The target is a leucine-rich repeat protein from Vibrio.

Target sequence: MTTHTLEVNDVKFDKETGTILSYEADYRDIEIPSHFDNVEVRIIGRNAFCHNWITNIILPNTLQRLEYGALSMNFITHIVVPESVEFIGEYALYMEDAEIKVDILNENADVDYCAIHSPEYLDELEEDEF

Starting minibinder sequence: MREELEKIRERLKKVAREIDEELADKIILMMFKALKKIEKKNMSDENIVKMLKQLIKVMNKEDLESLPEPVKEVIEMIKDVVRKN

Modelled complex:
Amino acid sequence: MTTHTLEVNDVKFDKETGTILSYEADYRDIEIPSHFDNVEVRIIGRNAFCHNWITNIILPNTLQRLEYGALSMNFITHIVVPESVEFIGEYALYMEDAEIKVDILNENADVDYCAIHSPEYLDELEEDEF
Amino acid sequence: MREELEKIRERLKKVAREIDEELADKIILMMFKALKKIEKKNMSDENIVKMLKQLIKVMNKEDLESLPEPVKEVIEMIKDVVRKN
């Protein structure tokens, strides 16, 4: 598979905030560019890429926020969250508690407790610990 | 049946992007989980109907009357698939 770099028509994009509002294409191995039409991509909006069979996604170094469910319910097994990202919302990287390697490069990012795993999954792990 | 499920999936994706409400988010997540499982396992029509019946049963444990109308509409689309099959 060849990684497809998204073009502006592959998304619904809010140029005023730099927000991807929805993914409108069917590519599964994708790269989000740093700009659409000279506007930085800064936010992946709530549920914007939800449930799209995505297996690989490369995030731009301009990205600041992943909102609620931004990439949820896909088939991603490994993702690098760039240093620029300051916020990762609830369920933003949730793959139904499947194994996913998430490399969050910004140690100071505000990461929701349930950004990657459901509360039920996390509670089960705590029970098994002791 | 696959065509109806695809319409449900596309409508649900639109609703999910527009609704920011705690119970609605919970119900939407239940629906997405079921749809993804159907697609991932390439289920038979009989097993799809069984799963959708179980989904409806689980959703009915919640206060569905309080949900935004777009969410209720998707639930009705799921119920219609079950009724037709």
């Amino acid at each position: 598979m060849t990684t497809h770099t998204l073009e502006v028509n592959d998304v619904k994009f809010d140029k005023e905030t730099g927000t991807i509002l929805s993914y409108e294409a069917d590519y599964r191995d994708i790269e989000i560019p740093s700009h659409f039409d000279n506007v930085e991509v800064r936010i992946i909006g709530r549920n914007a890429f939800c449930h799209n069979w995505i297996t690989n996604i490369i995030l731009p170094n301009t990205l600041q926020r992943l909102e609620y469910g931004a990439l949820s319910m896909n088939f991603i097994t490994h993702i690098v969250v760039p240093e620029s990202v300051e916020f990762i919302g609830e369920y933003a990287l949730y793959m139904e508690d499947a194994e996913i390697k998430v490399d969050i490069l910004n140690e100071n990012a505000d990461v929701d407790y349930c950004a990657i795993h459901s509360p039920e999954y996390l509670d089960e792990l705590e029970e098994d610990e002791f | 049946m696959r065509e109806e499920l695809e319409k449900i999936r596309e409508r649900l994706k639109k609703v999910a992007r527009e609704i920011d409400e705690e119970l609605a988010d919970k119900i939407i997540l239940m629906m997405f989980k079921a749809l993804k499982k159907i697609e991932k396992k390439n289920m038979s029509d009989e097993n799809i109907v069984k799963m959708l019946k179980q989904l409806i049963k689980v959703m009915n444990k919640e206060d569905l009357e309080s949900l935004p109308e777009p969410v209720k509409e998707v639930i009705e689309m799921i119920k219609d698939v079950v009724r037709k099959n």

All structures and outcomes here are computational predictions, and none has been checked by experiment.

Problem: Trial 1 takes the starting design as the parent, meaning the best design so far. What is the effect of Arg9→Val + Asp25→Met, in the binder's first and second helices?

Solution: The pair is computed to be unfavorable. In the parent, Arg9 rests on target His51 and hydrogen-bonds to its backbone, while Asp25 forms a salt bridge with target Arg46 and touches Tyr68. The variant cannot be placed reliably on the target, perhaps because nonpolar side chains can supply neither polar link.

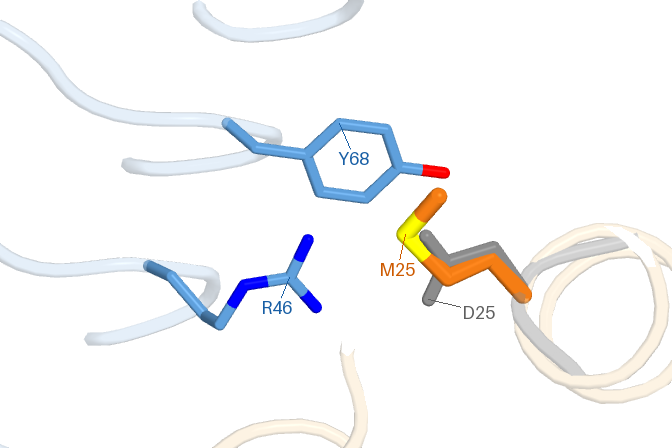
Asp25→Met is overlaid on the parent's pose, with the old side chain gray, the new one orange, and target Arg46 and Tyr68 blue. In every panel, a dashed line is a polar contact in that particular model; the text counts only contacts that most of the models share.

Problem: How does Ala16→Trp, in helix 1, fare in trial 2?

Solution: It is computed to be unfavorable. Ala16 lies against target Asn47 and hydrogen-bonds to it through the binder's backbone. With tryptophan, the binding geometry is uncertain. A plausible reading is that a large double ring does not fit where a methyl group sits close to the target.

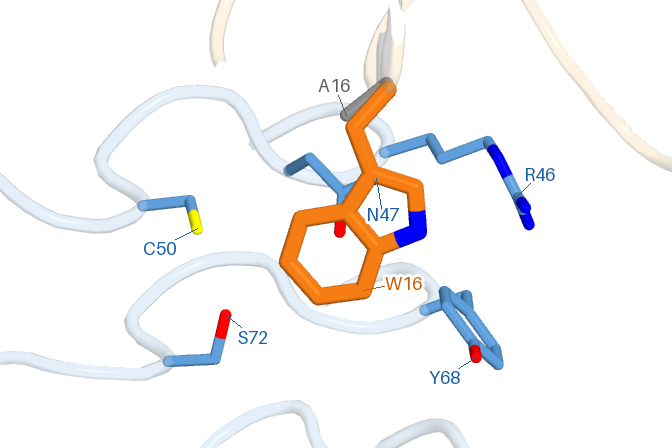
Ala16→Trp is shown with target Arg46, Asn47, Cys50, Tyr68 and Ser72.

Problem: Trial 3 makes Arg9→His + Ile19→Val, in helix 1 and the following loop. What happens?

Solution: Together they are computed to be unfavorable, and no dependable complex emerges. Histidine may be too short to reproduce the hydrogen bond from Arg9 to target His51. Ile19 bonds to target Arg46 through its backbone, which valine could also do in principle, but the trial does not separate the two effects.

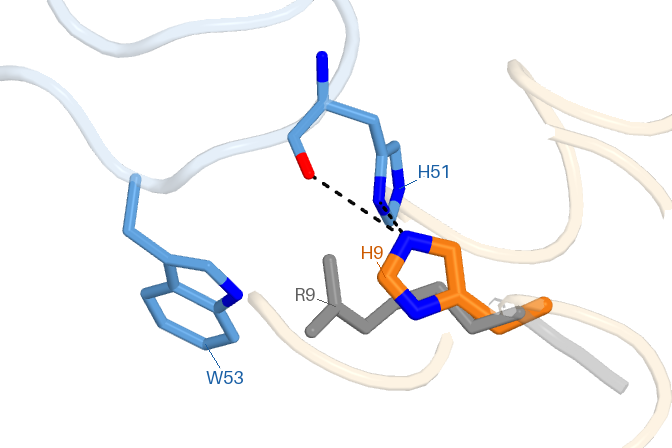
Arg9→His appears beside target His51 and Trp53.

Problem: What does Lys33→Phe, in helix 2, do in trial 4?

Solution: This replacement is computed to be favorable and is carried into the parent. Lys33 touches target Met73 and Tyr94, hydrogen-bonding to the latter. Phe33 gives up Tyr94, keeps Met73 and adds target Glu96, Leu122, Leu125 and Glu126. Binder Lys26 and Leu29 now reach target Tyr121, and Leu29 also meets Pro119. The broader, largely hydrophobic packing seems to outweigh the loss of both that hydrogen bond and a salt bridge from binder Lys36 to target Glu96.

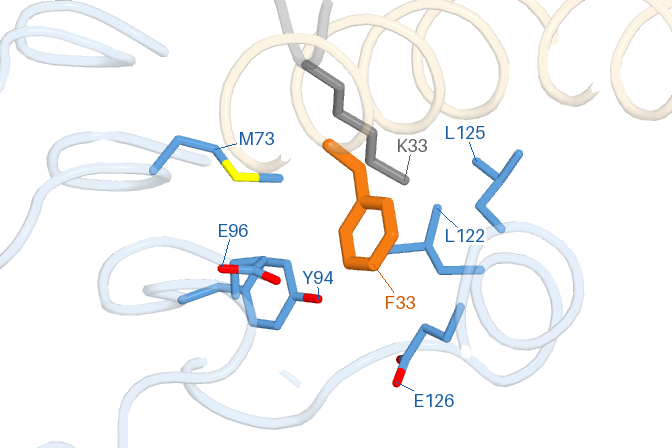
Lys33→Phe is drawn among target Met73, Tyr94, Glu96, Leu122, Leu125 and Glu126.

Problem: Trial 5 introduces Lys26→Leu, also in helix 2. How does it compare with the parent?

Solution: Leucine here is computed to be unfavorable. Lys26 lies against target Tyr121, and its long, flexible chain may suit that ring better than a branched one. The variant's placement is too doubtful to confirm this.

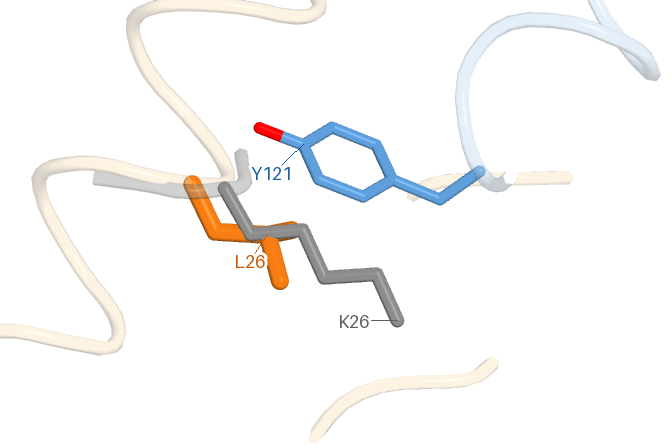
Lys26→Leu is shown next to target Tyr121.

Problem: What follows from Arg9→Asp + Lys37→Leu, in helices 1 and 2, in trial 6?

Solution: The combination is computed to be unfavorable. In the parent, Arg9 engages target His51 and Lys37 forms a salt bridge with target Glu96. The new contacts cannot be read with confidence, but removing two positive charges and adding a negative one probably suits this acidic target poorly.

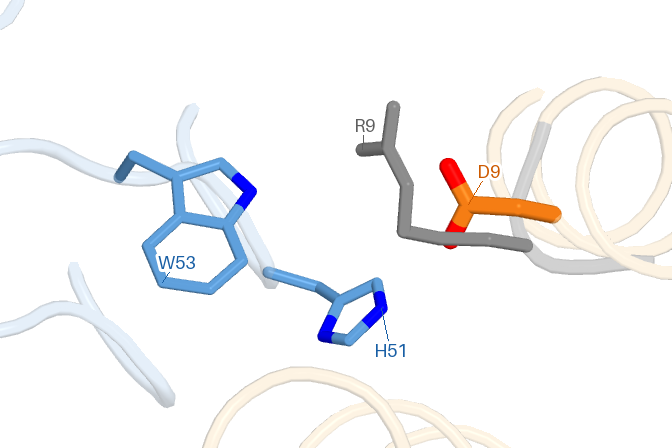
Arg9→Asp is pictured with target His51 and Trp53.

Problem: Trial 7 tests Asp25→Asn in helix 2. What is the result?

Solution: The amide is computed to be favorable, so Asn25 joins the parent. The salt bridge to target Arg46 becomes a hydrogen bond, and contact with target Tyr68 remains. Elsewhere, binder Glu39 gains a hydrogen bond to target Trp53, while binder Val58 leaves target Glu124. A neutral polar group apparently serves Arg46 well enough, although the contacts do not fully explain the advantage.

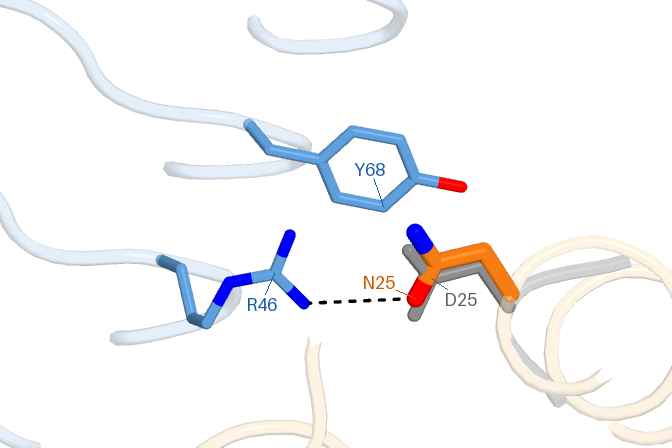
Asp25→Asn is shown with target Arg46 and Tyr68.

Problem: How does Phe32→Trp + Lys36→Val, one turn apart in helix 2, perform in trial 8?

Solution: This variant is computed to be unfavorable. Trp32 keeps the contacts of Phe32 with target Cys50, His51 and Met73 and adds target Asn47, which binder Arg17 no longer touches. Binder Leu35 also reaches His51. Val36 still packs against the target but lacks the hydrogen bonds of Lys36 to target His51 and the backbones of Asn74 and Met95. Those losses may outweigh the added packing, though neither replacement is tested alone.

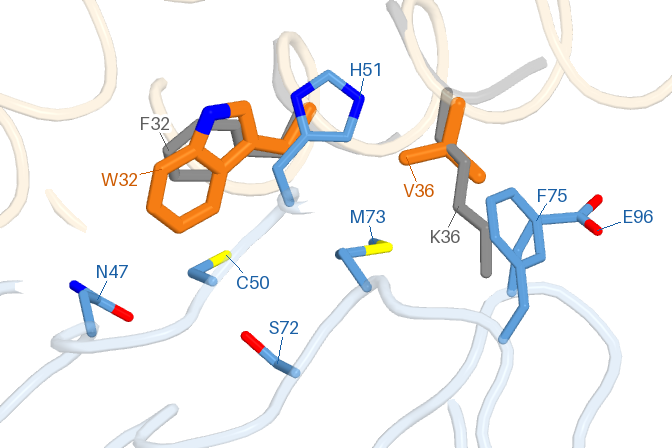
Phe32→Trp + Lys36→Val is drawn with target Asn47, Cys50, His51, Met73, Phe75 and Glu96.

Problem: Trial 9 makes Lys36→Gln + Asn47→Ser, in the binder's helices 2 and 3. What is the effect?

Solution: The effect is computed to be unfavorable. Gln36 hydrogen-bonds to the backbone of target Met73, but loses lysine's bonds to His51, Asn74 and Met95 and its contact with Glu96. Binder Asn47 touches target Phe130, whereas Ser47 finds no lasting partner. Binder Val58 does regain target Glu124. Along with trial 8, this suggests that position 36 benefits from lysine's reach and charge, though serine may share the cost.

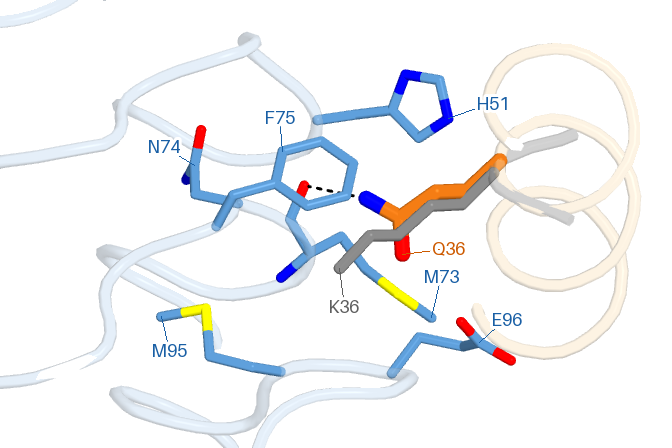
Lys36→Gln appears among target His51, Met73, Asn74, Phe75, Met95 and Glu96.

Problem: What comes of Phe33→Tyr, in helix 2, in trial 10?

Solution: It is computed to be about neutral, and the parent keeps Phe33. Both rings meet target Met73, Glu96, Leu122 and Leu125, and tyrosine exchanges packing against Glu126 for a hydrogen bond to it. That bond may only repay the cost of taking the hydroxyl out of water.

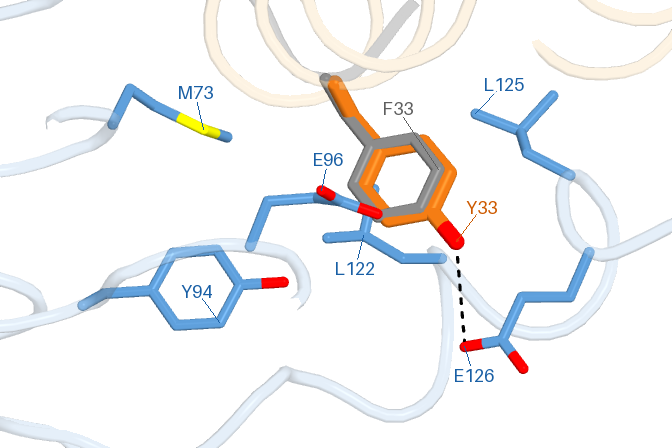
Phe33→Tyr is shown with target Met73, Tyr94, Glu96, Leu122, Leu125 and Glu126.

Problem: Trial 11 introduces Lys13→Asn + Glu39→Asn, in helices 1 and 2. How does the design respond?

Solution: The pair is computed to be strongly unfavorable. In the parent, Lys13 touches target His51 and hydrogen-bonds to Asn52, while Glu39 lies against target Trp53 and hydrogen-bonds to it. The variant has no trustworthy bound arrangement. Asparagine may be too short to span one or both gaps.

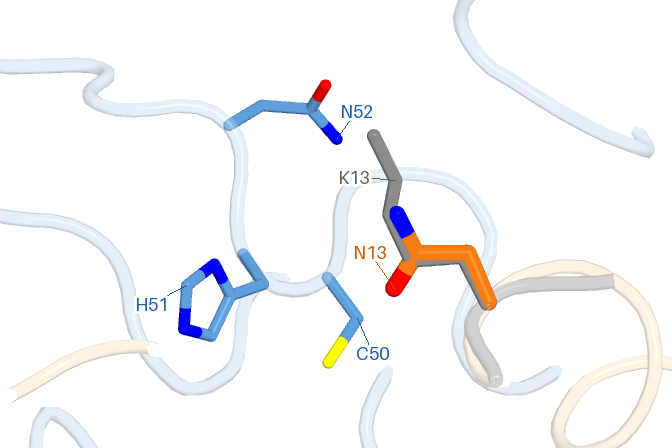
Lys13→Asn is overlaid on the parent's pose near target Cys50, His51 and Asn52.

Problem: What does Ala16→Asp + Lys40→Thr, in helices 1 and 2, do in trial 12?

Solution: These replacements are computed to be strongly unfavorable. Ala16 sits against target Asn47, and Lys40 touches target Phe75 while forming salt bridges with Glu96 and Asp97. The new complex is poorly defined. Threonine cannot make those bridges, and aspartate brings charge into a close contact, so either could be responsible.

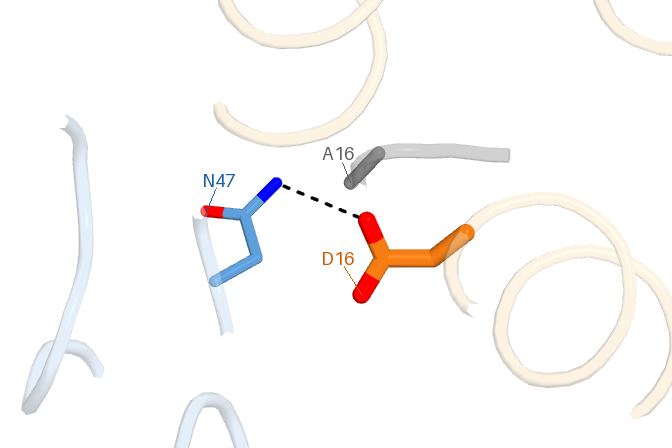
Ala16→Asp is pictured beside target Asn47.

Problem: Trial 13 tests Arg17→Lys + Ile19→Ser, in helix 1 and the adjoining loop. What is the outcome?

Solution: The outcome is computed to be strongly unfavorable. Arg17 lies along target Ser22 and Asn47, and the backbone of Ile19 bonds to target Arg46. Lysine preserves the charge and serine the backbone, yet the variant finds no reliable placement, so the contacts leave the size of the loss unexplained. Arginine's shape may matter, or isoleucine may steady the loop.

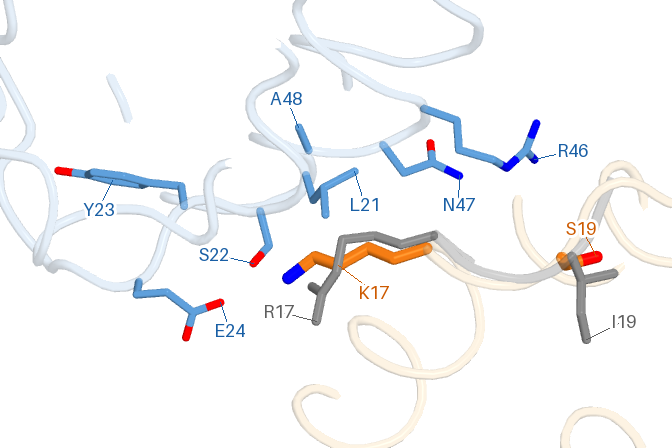
Arg17→Lys + Ile19→Ser is drawn with target residues including Ser22, Arg46 and Asn47.

Problem: How does Ala16→Ser + Glu39→His, in helices 1 and 2, fare in trial 14?

Solution: The combination is computed to be strongly favorable, and both replacements enter the parent. Ser16 keeps alanine's contacts with target Asn47, and its backbone gains a hydrogen bond to target Arg46. His39 loses glutamate's hydrogen bond to target Trp53 but packs against both Trp53 and Phe75. Binder Arg9 and Lys36 also reach Trp53, and the backbone of binder Phe32 bonds to target His51. Serine is probably small enough to fit, and histidine's ring may suit its aromatic neighbors, but the credit cannot be divided.

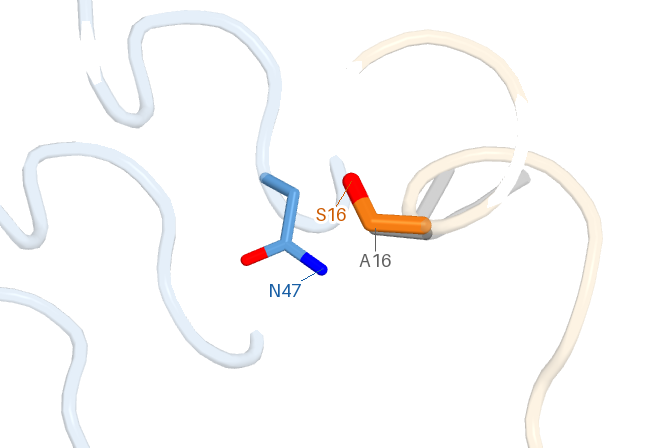
Ala16→Ser is shown beside target Asn47.

Problem: Trial 15 places Leu55→Lys in helix 3. What happens?

Solution: Lysine here is computed to be strongly unfavorable. Leu55 makes a hydrophobic contact with target Leu125, which binder Phe33 also touches. The variant's position on the target is uncertain, but a charge within this nonpolar cluster is a likely cause.

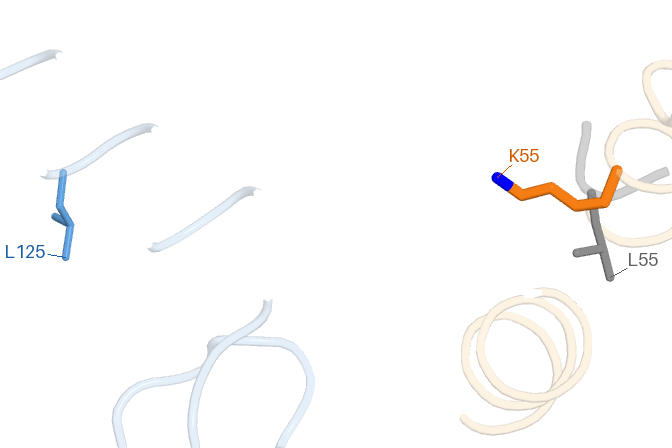
Leu55→Lys appears next to target Leu125.

Problem: What is the effect of Arg17→Tyr + Phe33→Tyr, in helices 1 and 2, in trial 16?

Solution: Together they are computed to be strongly unfavorable. Tyr17 retains target Ser22 and Asn47, adds Ala48, and bonds through its backbone to Arg46. Tyr33 keeps all of phenylalanine's packing and adds a hydrogen bond to target Glu126. These richer contacts do not explain the result. Since Phe33→Tyr alone is about neutral in trial 10, suspicion falls on Arg17→Tyr, although the parent has changed in between.

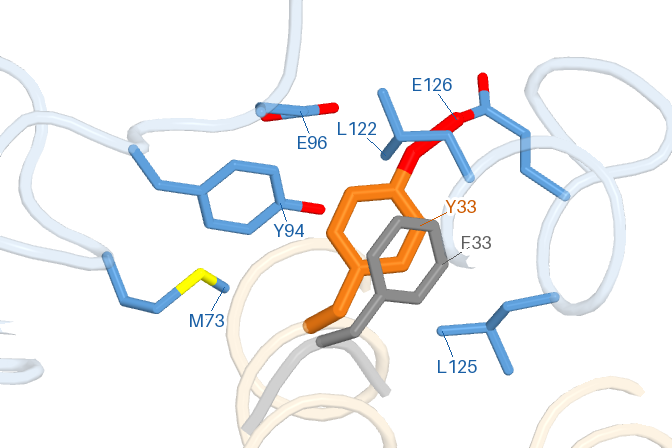
Phe33→Tyr is drawn among target Met73, Tyr94, Glu96, Leu122, Leu125 and Glu126.

Problem: Trial 17 makes Leu55→Gln in helix 3. How does it compare with the parent?

Solution: Glutamine is computed to be unfavorable, though less so than lysine. It loses leucine's contact with target Leu125 and finds no consistent substitute. Binder Lys26 and Leu29 also part from target Tyr121, and Leu29 from Pro119. Both trials at this position suggest that a nonpolar side chain helps hold this stretch of the target against the binder.

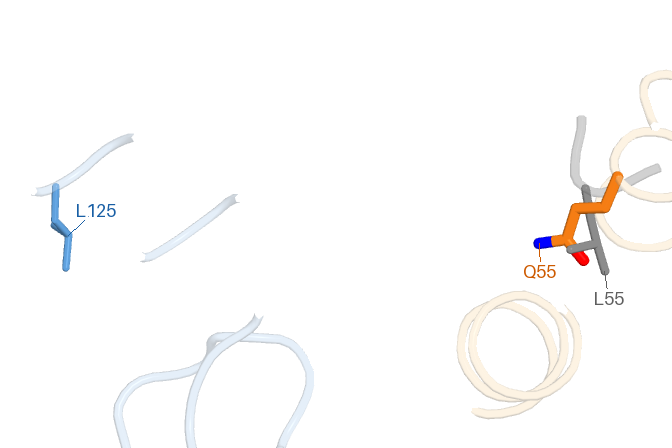
Leu55→Gln is shown next to target Leu125.

The best design overall carries Ala16→Ser + Asp25→Asn + Lys33→Phe + Glu39→His. It is computed to be far more favorable than the start, with a confidently predicted interface.

Final sequence: MREELEKIRERLKKVSREIDEELANKIILMMFFALKKIHKKNMSDENIVKMLKQLIKVMNKEDLESLPEPVKEVIEMIKDVVRKN

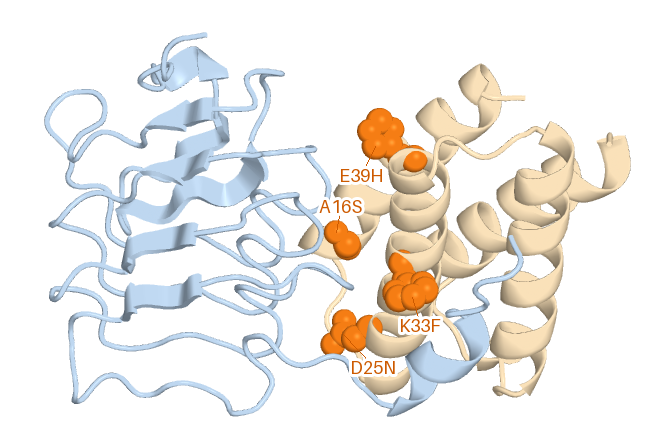
The final complex shows the target in pale blue and the binder in pale orange, with side chains that differ from the start as orange spheres.

Against this target, the predictions favor a hydrophobic center on the binder. An aromatic ring at position 33, supported by Leu29, Met30 and Leu55, covers target Met73 and the helix bearing Tyr121, Leu122 and Leu125. Beside it, binder Phe32 meets target Cys50 and His51, and binder His39 lies against target Trp53 and Phe75.

Around that center they favor long, positively charged binder side chains: Arg9 and Lys13 near target His51 and Asn52, Arg17 along Ser22 and Asn47, Lys26 against Tyr121, and Lys36 and Lys40 facing Glu96 and Asp97. Most of this evidence comes from paired replacements, so each position's share is uncertain. Near target Arg46 and Asn47, they favor a small residue such as serine at binder position 16 and a neutral amide at 25, with Ile19 retained.

The predictions argue against bulk at position 16, polar or charged residues at 55, and shortening the basic side chains or adding negative charge. Extra contacts alone are no sign of stronger predicted binding.